The target is a DUF4440 domain-containing protein from Micromonosporaceae.

Target sequence: MTSAAADGLLSEVSALQAAYCRGVDDRDPDLLRAIVADDVEVVGADGVLRTGAEEFVGLFARYWTSAASPVLHLVSNVEVLGDGDPLAVQALFHSVSRTADDQIVQTWGRYRDLVTRAGHGGLVFAAKRISVVHRR

Starting minibinder: MRREPRPNADDLDLSDPEDRELAERFLAAADAGDRAGMREAARELGYSMLQLFEAREEVREKLRR

This is the structural model for those sequences.
Amino acid sequence: MTSAAADGLLSEVSALQAAYCRGVDDRDPDLLRAIVADDVEVVGADGVLRTGAEEFVGLFARYWTSAASPVLHLVSNVEVLGDGDPLAVQALFHSVSRTADDQIVQTWGRYRDLVTRAGHGGLVFAAKRISVVHRR
Amino acid sequence: MRREPRPNADDLDLSDPEDRELAERFLAAADAGDRAGMREAARELGYSMLQLFEAREEVREKLRR
Repeated sequence: MTSAAADGLLSEVSALQAAYCRGVDDRDPDLLRAIVADDVEVVGADGVLRTGAEEFVGLFARYWTSAASPVLHLVSNVEVLGDGDPLAVQALFHSVSRTADDQIVQTWGRYRDLVTRAGHGGLVFAAKRISVVHRR
Repeated sequence: MRREPRPNADDLDLSDPEDRELAERFLAAADAGDRAGMREAARELGYSMLQLFEAREEVREKLRR
């Protein structure tokens, strides 16, 4: 892979991660559905493996039901591991939210993802594993 | 109720012939870009597709033993 091609791929992966963060933060299930493969695997913080775009979106619909205030997710340290299909991708995330009783909650964690090209040519998640490292 | 994946693919023990065949099937699916095949084989081994894909070189090493 050339250096220019690697830079372009990292840019596309970073845009995909940003779209995920926007979809979660804006409570946008259509956006979330559009950025995953039909057969996506997701492992959330509960460690439970779920499969399928509707299972993926359903995870966040349940999360949104419990949230009292807006959540902001920040993604950083995005790395593309390899150049095949699927692509292995990792990143760090930091999120900030407020509970119903007005307490600030912060979460630091990791995304471990597989990314692939959809039929329309854009990148989508084929798998996402979300793990929490610290929460306070 | 969904089954939780095993915590660490590094602990995969391939002394069982059935597990070795599943690991071989996983790697063949990965080489072919066959996500359904990867997912099925990984789940039969007790892992997610992602876990085994991340550990695929370690899996190859274990199969050579």

All structures and binding outcomes here are computer predictions, not measurements.

The first design makes the changes Leu50Ala/Phe53Pro in the binder's third helix. Leu50 rests against the target's Arg112, Leu114 and Arg129, and Phe53 against its Pro86 and Leu114. This variant is predicted to be a far weaker binder than the start. No reliable bound structure emerges, plausibly because two large nonpolar side chains are gone and proline disrupts the helix.

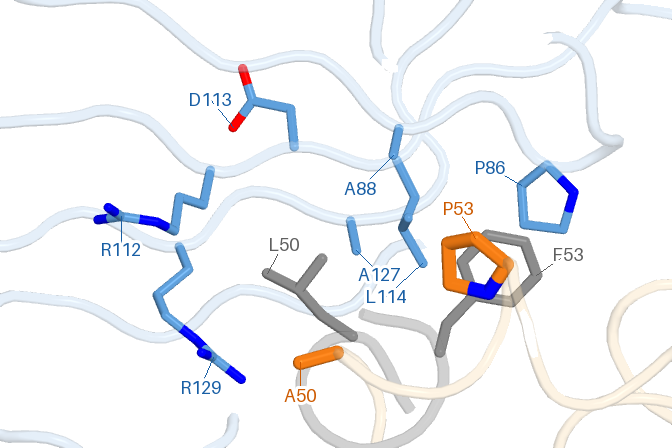
Leu50Ala/Phe53Pro near the target's Pro86, Leu114 and Arg129, with old side chains gray, new ones orange and target residues blue. The close-ups each come from a single predicted structure, whose polar contacts are dashed; a bond that most other predictions lack is treated as absent in the text.

Next comes Arg39Asn/Arg43Ala/Phe53Met. The two arginines, in the binder's second helix, form salt bridges with the target's Asp39 and Glu41 respectively, while Phe53 covers Leu114. The modelled complex is much less stable. Again there is no dependable pose to inspect, though removing two positive charges opposite acidic residues is a likely contributor.

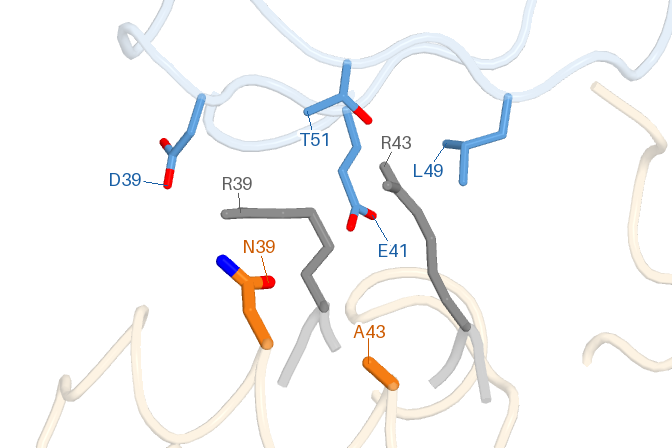
Arg39Asn/Arg43Ala beside the target's Asp39, Glu41, Leu49 and Thr51.

Glu4Lys/Leu50Met alters a loop residue touching the target's Val48 and the leucine lying on its Leu114. The pair has essentially no effect on predicted binding, so the start stays. Methionine, flexible and nonpolar, keeps contact with Arg112 and Leu114, while Lys4 only grazes the target. The binder's Arg43 loses its salt bridge at no apparent cost.

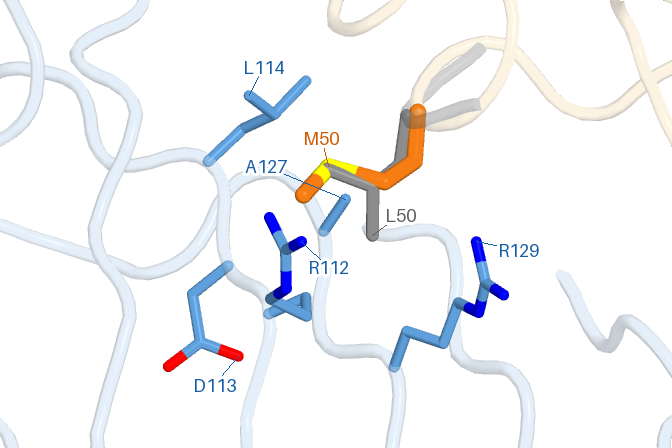
Leu50Met near the target's Arg112, Asp113 and Leu114.

In Asp11Glu/Arg43Lys, the original aspartate has no lasting target contact, while Arg43 reaches the target's Glu41, Leu49 and Thr51. The computed verdict is reduced binding. Neither new residue holds on to the target. Lysine keeps the charge but offers less reach and fewer hydrogen bonds, which may matter, although the previous design managed without that salt bridge.

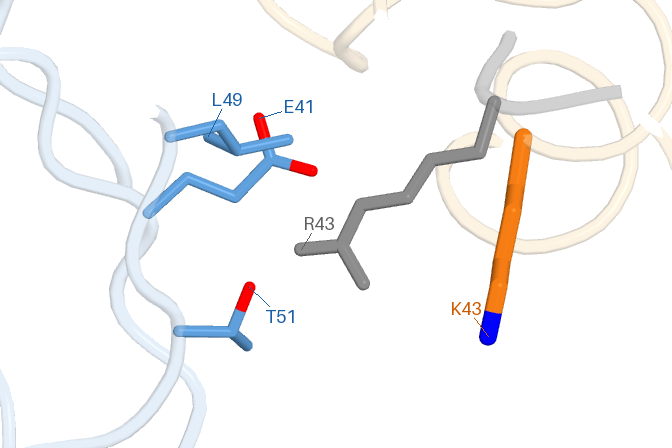
Arg43Lys beside the target's Glu41, Leu49 and Thr51.

Arg39Asn/Leu50Phe replaces the arginine paired with the target's Asp39 and the leucine between its Arg112 and Arg129. The predicted effect on binding is strongly unfavorable. Phe50 spreads across the target's strands from Glu41 to Arg129, but the short, neutral Asn39 hardly reaches Asp39, and Arg43 loses its polar contacts. The ring's wider footprint apparently cannot make up for this.

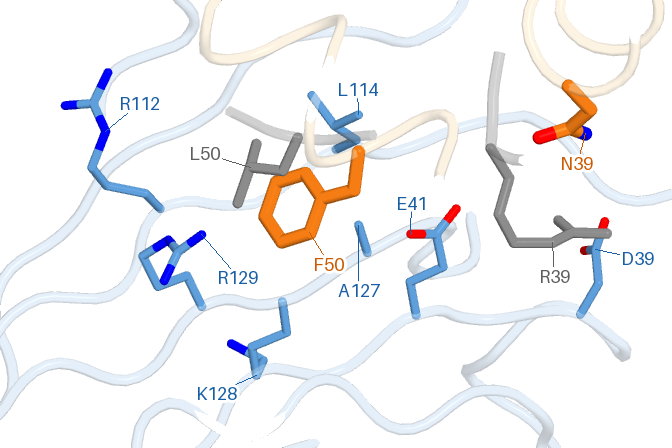
Arg39Asn/Leu50Phe among the target's Asp39, Glu41, Leu114 and Arg129.

Leu50Phe/Gln51Phe changes the same leucine and a neighbor that just brushes the target's Arg129. The binder is expected to hold the target far more loosely. Phe51 finds no stable partner, and although Phe50 contacts Leu114, the binder's Met49 no longer does. Both designs with Phe50 fare badly, suggesting that a rigid ring there unsettles its neighbors.

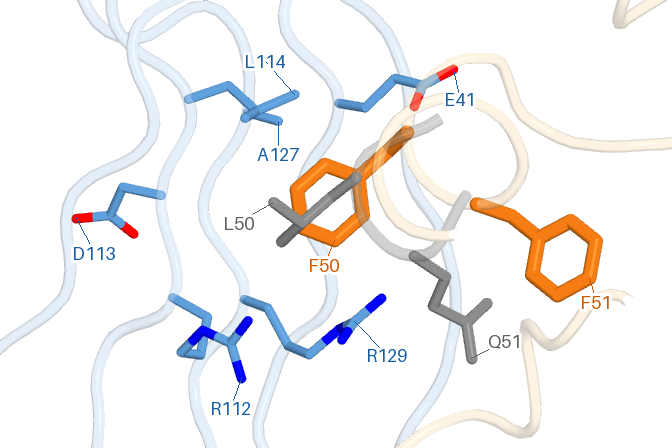
Leu50Phe/Gln51Phe near the target's Arg112, Leu114 and Arg129.

Arg35Tyr/Phe53Tyr swaps a second-helix arginine, which pairs with the target's Asp39 and touches Ala126, and the ring on Pro86 and Leu114. The variant is a stronger predicted binder and becomes the best design so far. The binder shifts, with Tyr35 lying against Asp85, Pro86, Thr116 and Ala126 and forming a backbone hydrogen bond with Asp85. Tyr53 stays on Leu114. Broader contact with the target's loop may explain the gain, but neither change is tested alone.

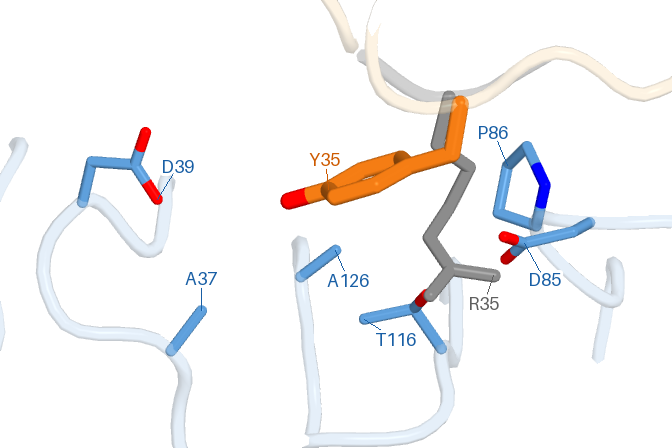
Arg35Tyr near the target's Asp85, Pro86, Thr116 and Ala126, with the old binder overlaid on the new pose.

On that background comes Gly33Lys/Leu50Ser/Glu54Phe. Loop residue Gly33 grazes the target's Asp85, Leu50 now sits on Leu114 and Ala127, and Glu54 forms a salt bridge with Arg129. The complex is predicted to be more stable, making this the best design so far, with all three changes carried forward.

The pose moves again. Lys33 forms a salt bridge with Asp85, and Ser50 hydrogen-bonds to Arg129 and the backbone of Arg112. Phe54 settles onto Leu81, Ala88, Arg112, Asp113 and Leu114. The changes may cooperate, with a small polar residue satisfying polar groups while the ring takes over the nonpolar packing.

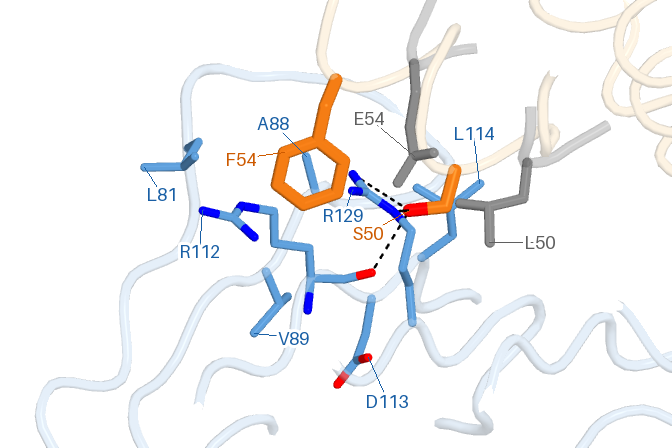
Leu50Ser/Glu54Phe against the target's Leu81, Ala88, Arg112, Leu114 and Arg129.

Lys33Gly/Tyr53Lys/Phe54Leu changes the partner of the target's Asp85 and both rings over its Ala88 and Leu114. Tyr53 also hydrogen-bonds to the backbone of Pro86 at this stage. Together they sharply weaken predicted binding, leaving no trustworthy pose. Losing a salt bridge, putting a charge on a nonpolar patch and shrinking a ring could each contribute.

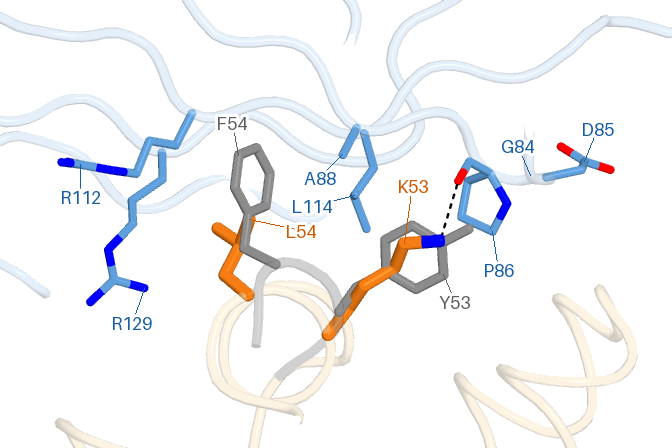
Tyr53Lys/Phe54Leu near the target's Pro86, Ala88 and Leu114.

In Arg2Ser/Met38Gln, the binder's Arg2 starts against the target's Val48 and like-charged Arg50, while Met38 in the second helix skims Leu114. The prediction is reduced binding. Ser2 loses contact, Gln38 hydrogen-bonds to the backbone of Asp85, and the binder shifts so that Lys33 trades Asp85 for Asp83. The new hydrogen bond may draw the binder out of a better position.

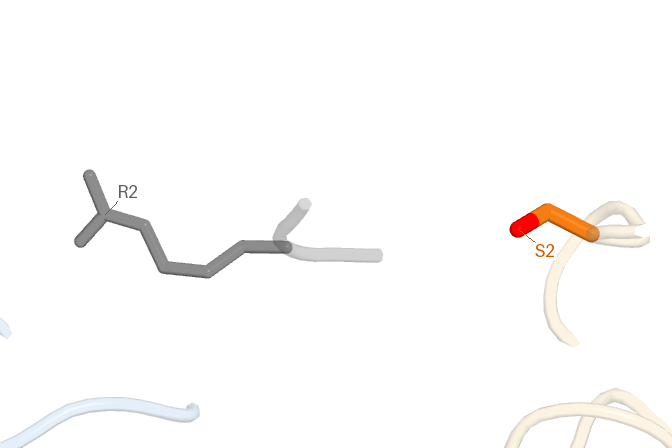
Arg2Ser with the old binder overlaid on the new pose, and no target residue near enough to draw.

Glu4Leu/Met49Gln replaces the glutamate on the target's Val48 and a third-helix methionine lying on its Glu41, Leu114 and Ala126. The computed call is unfavorable. Leu4 makes a backbone hydrogen bond with Gly47, and Gln49 keeps similar neighbors, but Ser50 loses its backbone bond to Glu41. A polar amide may suit the surface around Leu114 less well, though Leu4 could also be responsible.

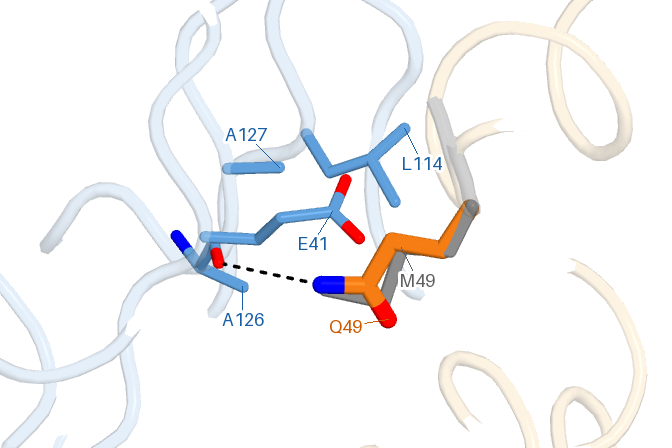
Met49Gln among the target's Glu41, Leu114, Ala126 and Ala127.

Glu4Arg/Arg39Asn/Tyr47Leu changes that glutamate, the arginine now touching the target's Asp39, Glu41 and Thr51, and a loop tyrosine with no regular contact. The binder is modelled as binding much more loosely. Arg4 and Leu47 have no steady partners, and Asn39 retains only a hydrogen bond to Asp39. The pose shifts and Lys33 loses its salt bridge. All three designs with Asn39 fare badly, pointing to a need for arginine's length and charge.

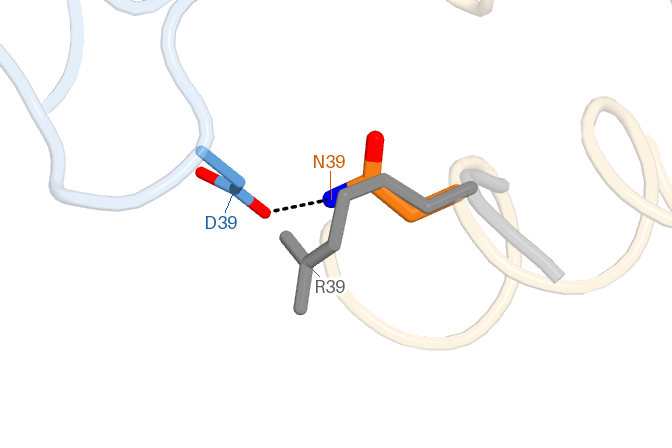
Arg39Asn beside the target's Asp39, with the old binder overlaid on the new pose.

Gln51Ala/Arg56Lys alters two third-helix residues, one resting on the target's Arg129 and the other just reaching Leu81 and Ala88. Compared with the best design so far, this is a far weaker predicted binder. Ala51 barely reaches Arg129, Lys56 loses contact, and a shift in pose breaks the Lys33 salt bridge and the binder's Tyr35 contact with Thr116. The edge residues may help hold the orientation, but their modest contacts don't explain so large a drop.

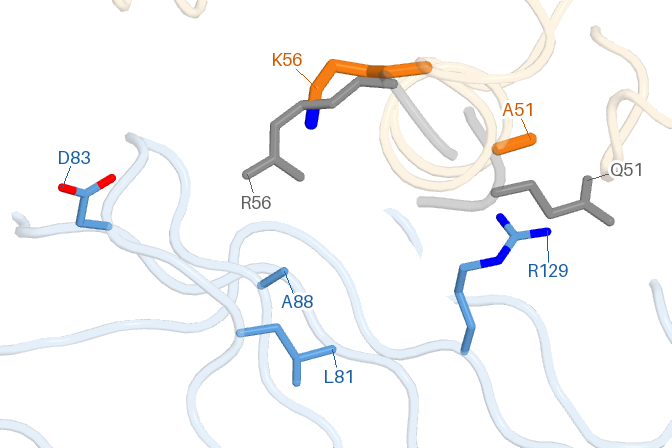
Gln51Ala/Arg56Lys near the target's Leu81, Ala88 and Arg129.

Arg2Lys/Glu4Asp keeps the charges of two binder residues that touch the target's Val48. The modelled complex is about equally stable, and the best design so far is retained. Neither replacement keeps a steady contact, suggesting that these side chains contribute little.

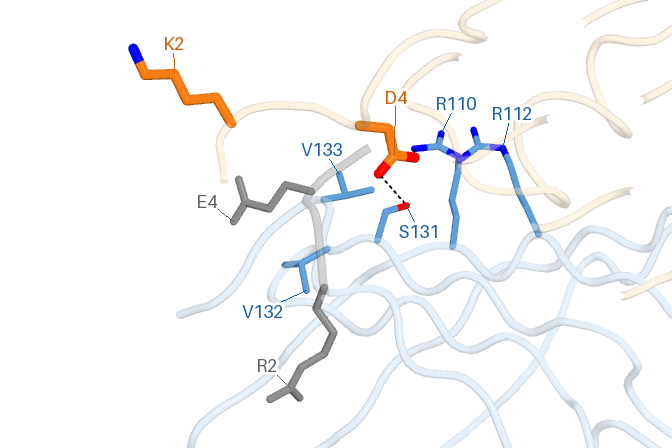
Arg2Lys/Glu4Asp, with the old binder overlaid on the new pose and the target's Arg110, Arg112 and Ser131 to Val133 drawn.

Arg2Gln/Tyr35Val/Ala36Gly changes the arginine by the target's Val48 and Arg50, the tyrosine on its Pro86, Thr116 and Ala126, and an alanine grazing Asp39. Predicted binding is essentially unaffected, and the changes are not kept. Gln2 preserves the contacts without the like charge, Val35 barely meets the target, and Gly36 has no steady partner. The binder's Met38 now contacts Pro86, perhaps compensating, so Tyr35 seems dispensable in this setting.

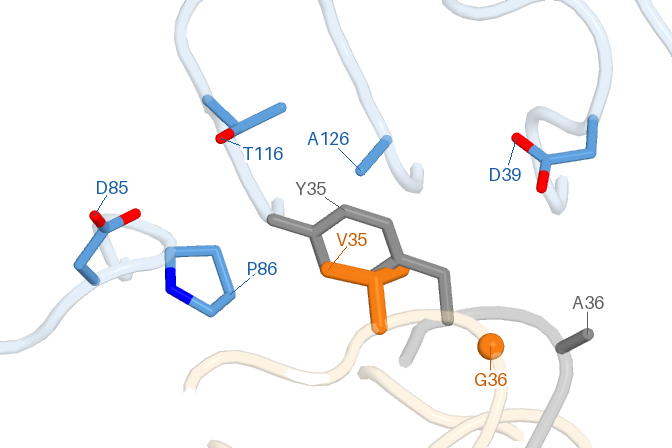
Tyr35Val/Ala36Gly near the target's Asp39, Pro86, Thr116 and Ala126.

Glu4Leu/Tyr47His revisits the glutamate on the target's Val48 and the tyrosine with no regular partner. The computed verdict is reduced binding. Neither new residue engages the target consistently, and the binder's Met49 loses contact with Ala126. These small differences offer no clear explanation.

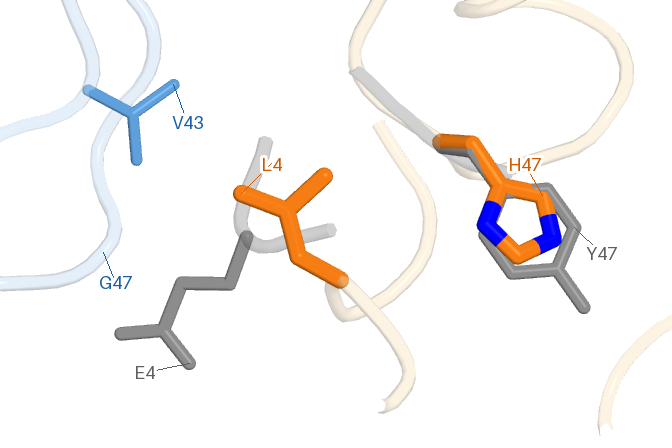
Glu4Leu/Tyr47His near the target's Val43 and Gly47, with the old binder overlaid on the new pose.

The best design overall carries Gly33Lys/Arg35Tyr/Leu50Ser/Phe53Tyr/Glu54Phe. It is predicted to bind better than the start, with a confidently modelled interface.

Final sequence: MRREPRPNADDLDLSDPEDRELAERFLAAADAKDYAGMREAARELGYSMSQLYFAREEVREKLRR

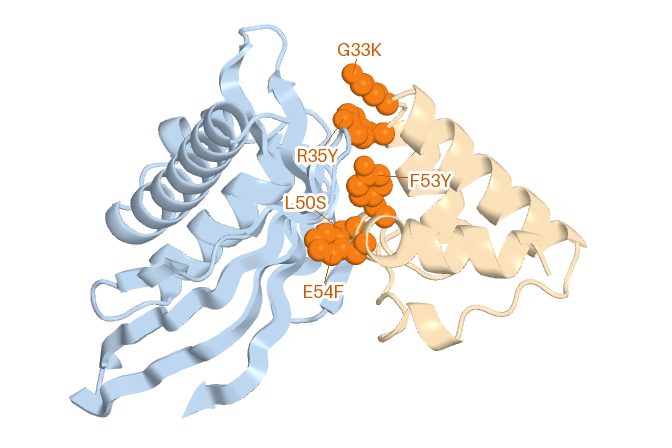
The final complex, with the target pale blue, the binder pale orange and side chains that differ from the start as orange spheres.

For this target, the predictions favor nonpolar cover over Leu114 and nearby Leu81, Pro86 and Ala88, supplied by the binder's Met49 and aromatic residues at 53 and 54. Alongside Phe54, they favor a small hydrogen-bonding residue at 50, facing the target's Arg129 and Arg112. Positive side chains suit the acidic edges, with the binder's Arg39 at Asp39 and Lys33 at Asp85. Binder positions 2 and 35 appear more forgiving.

The predictions argue against asparagine at binder position 39, phenylalanine at 50, proline or lysine at 53 and leucine at 4, and for leaving Met38, Gln51 and Arg56 in place. Because changes always come in groups, these preferences are inferences, best supported where a pattern repeats.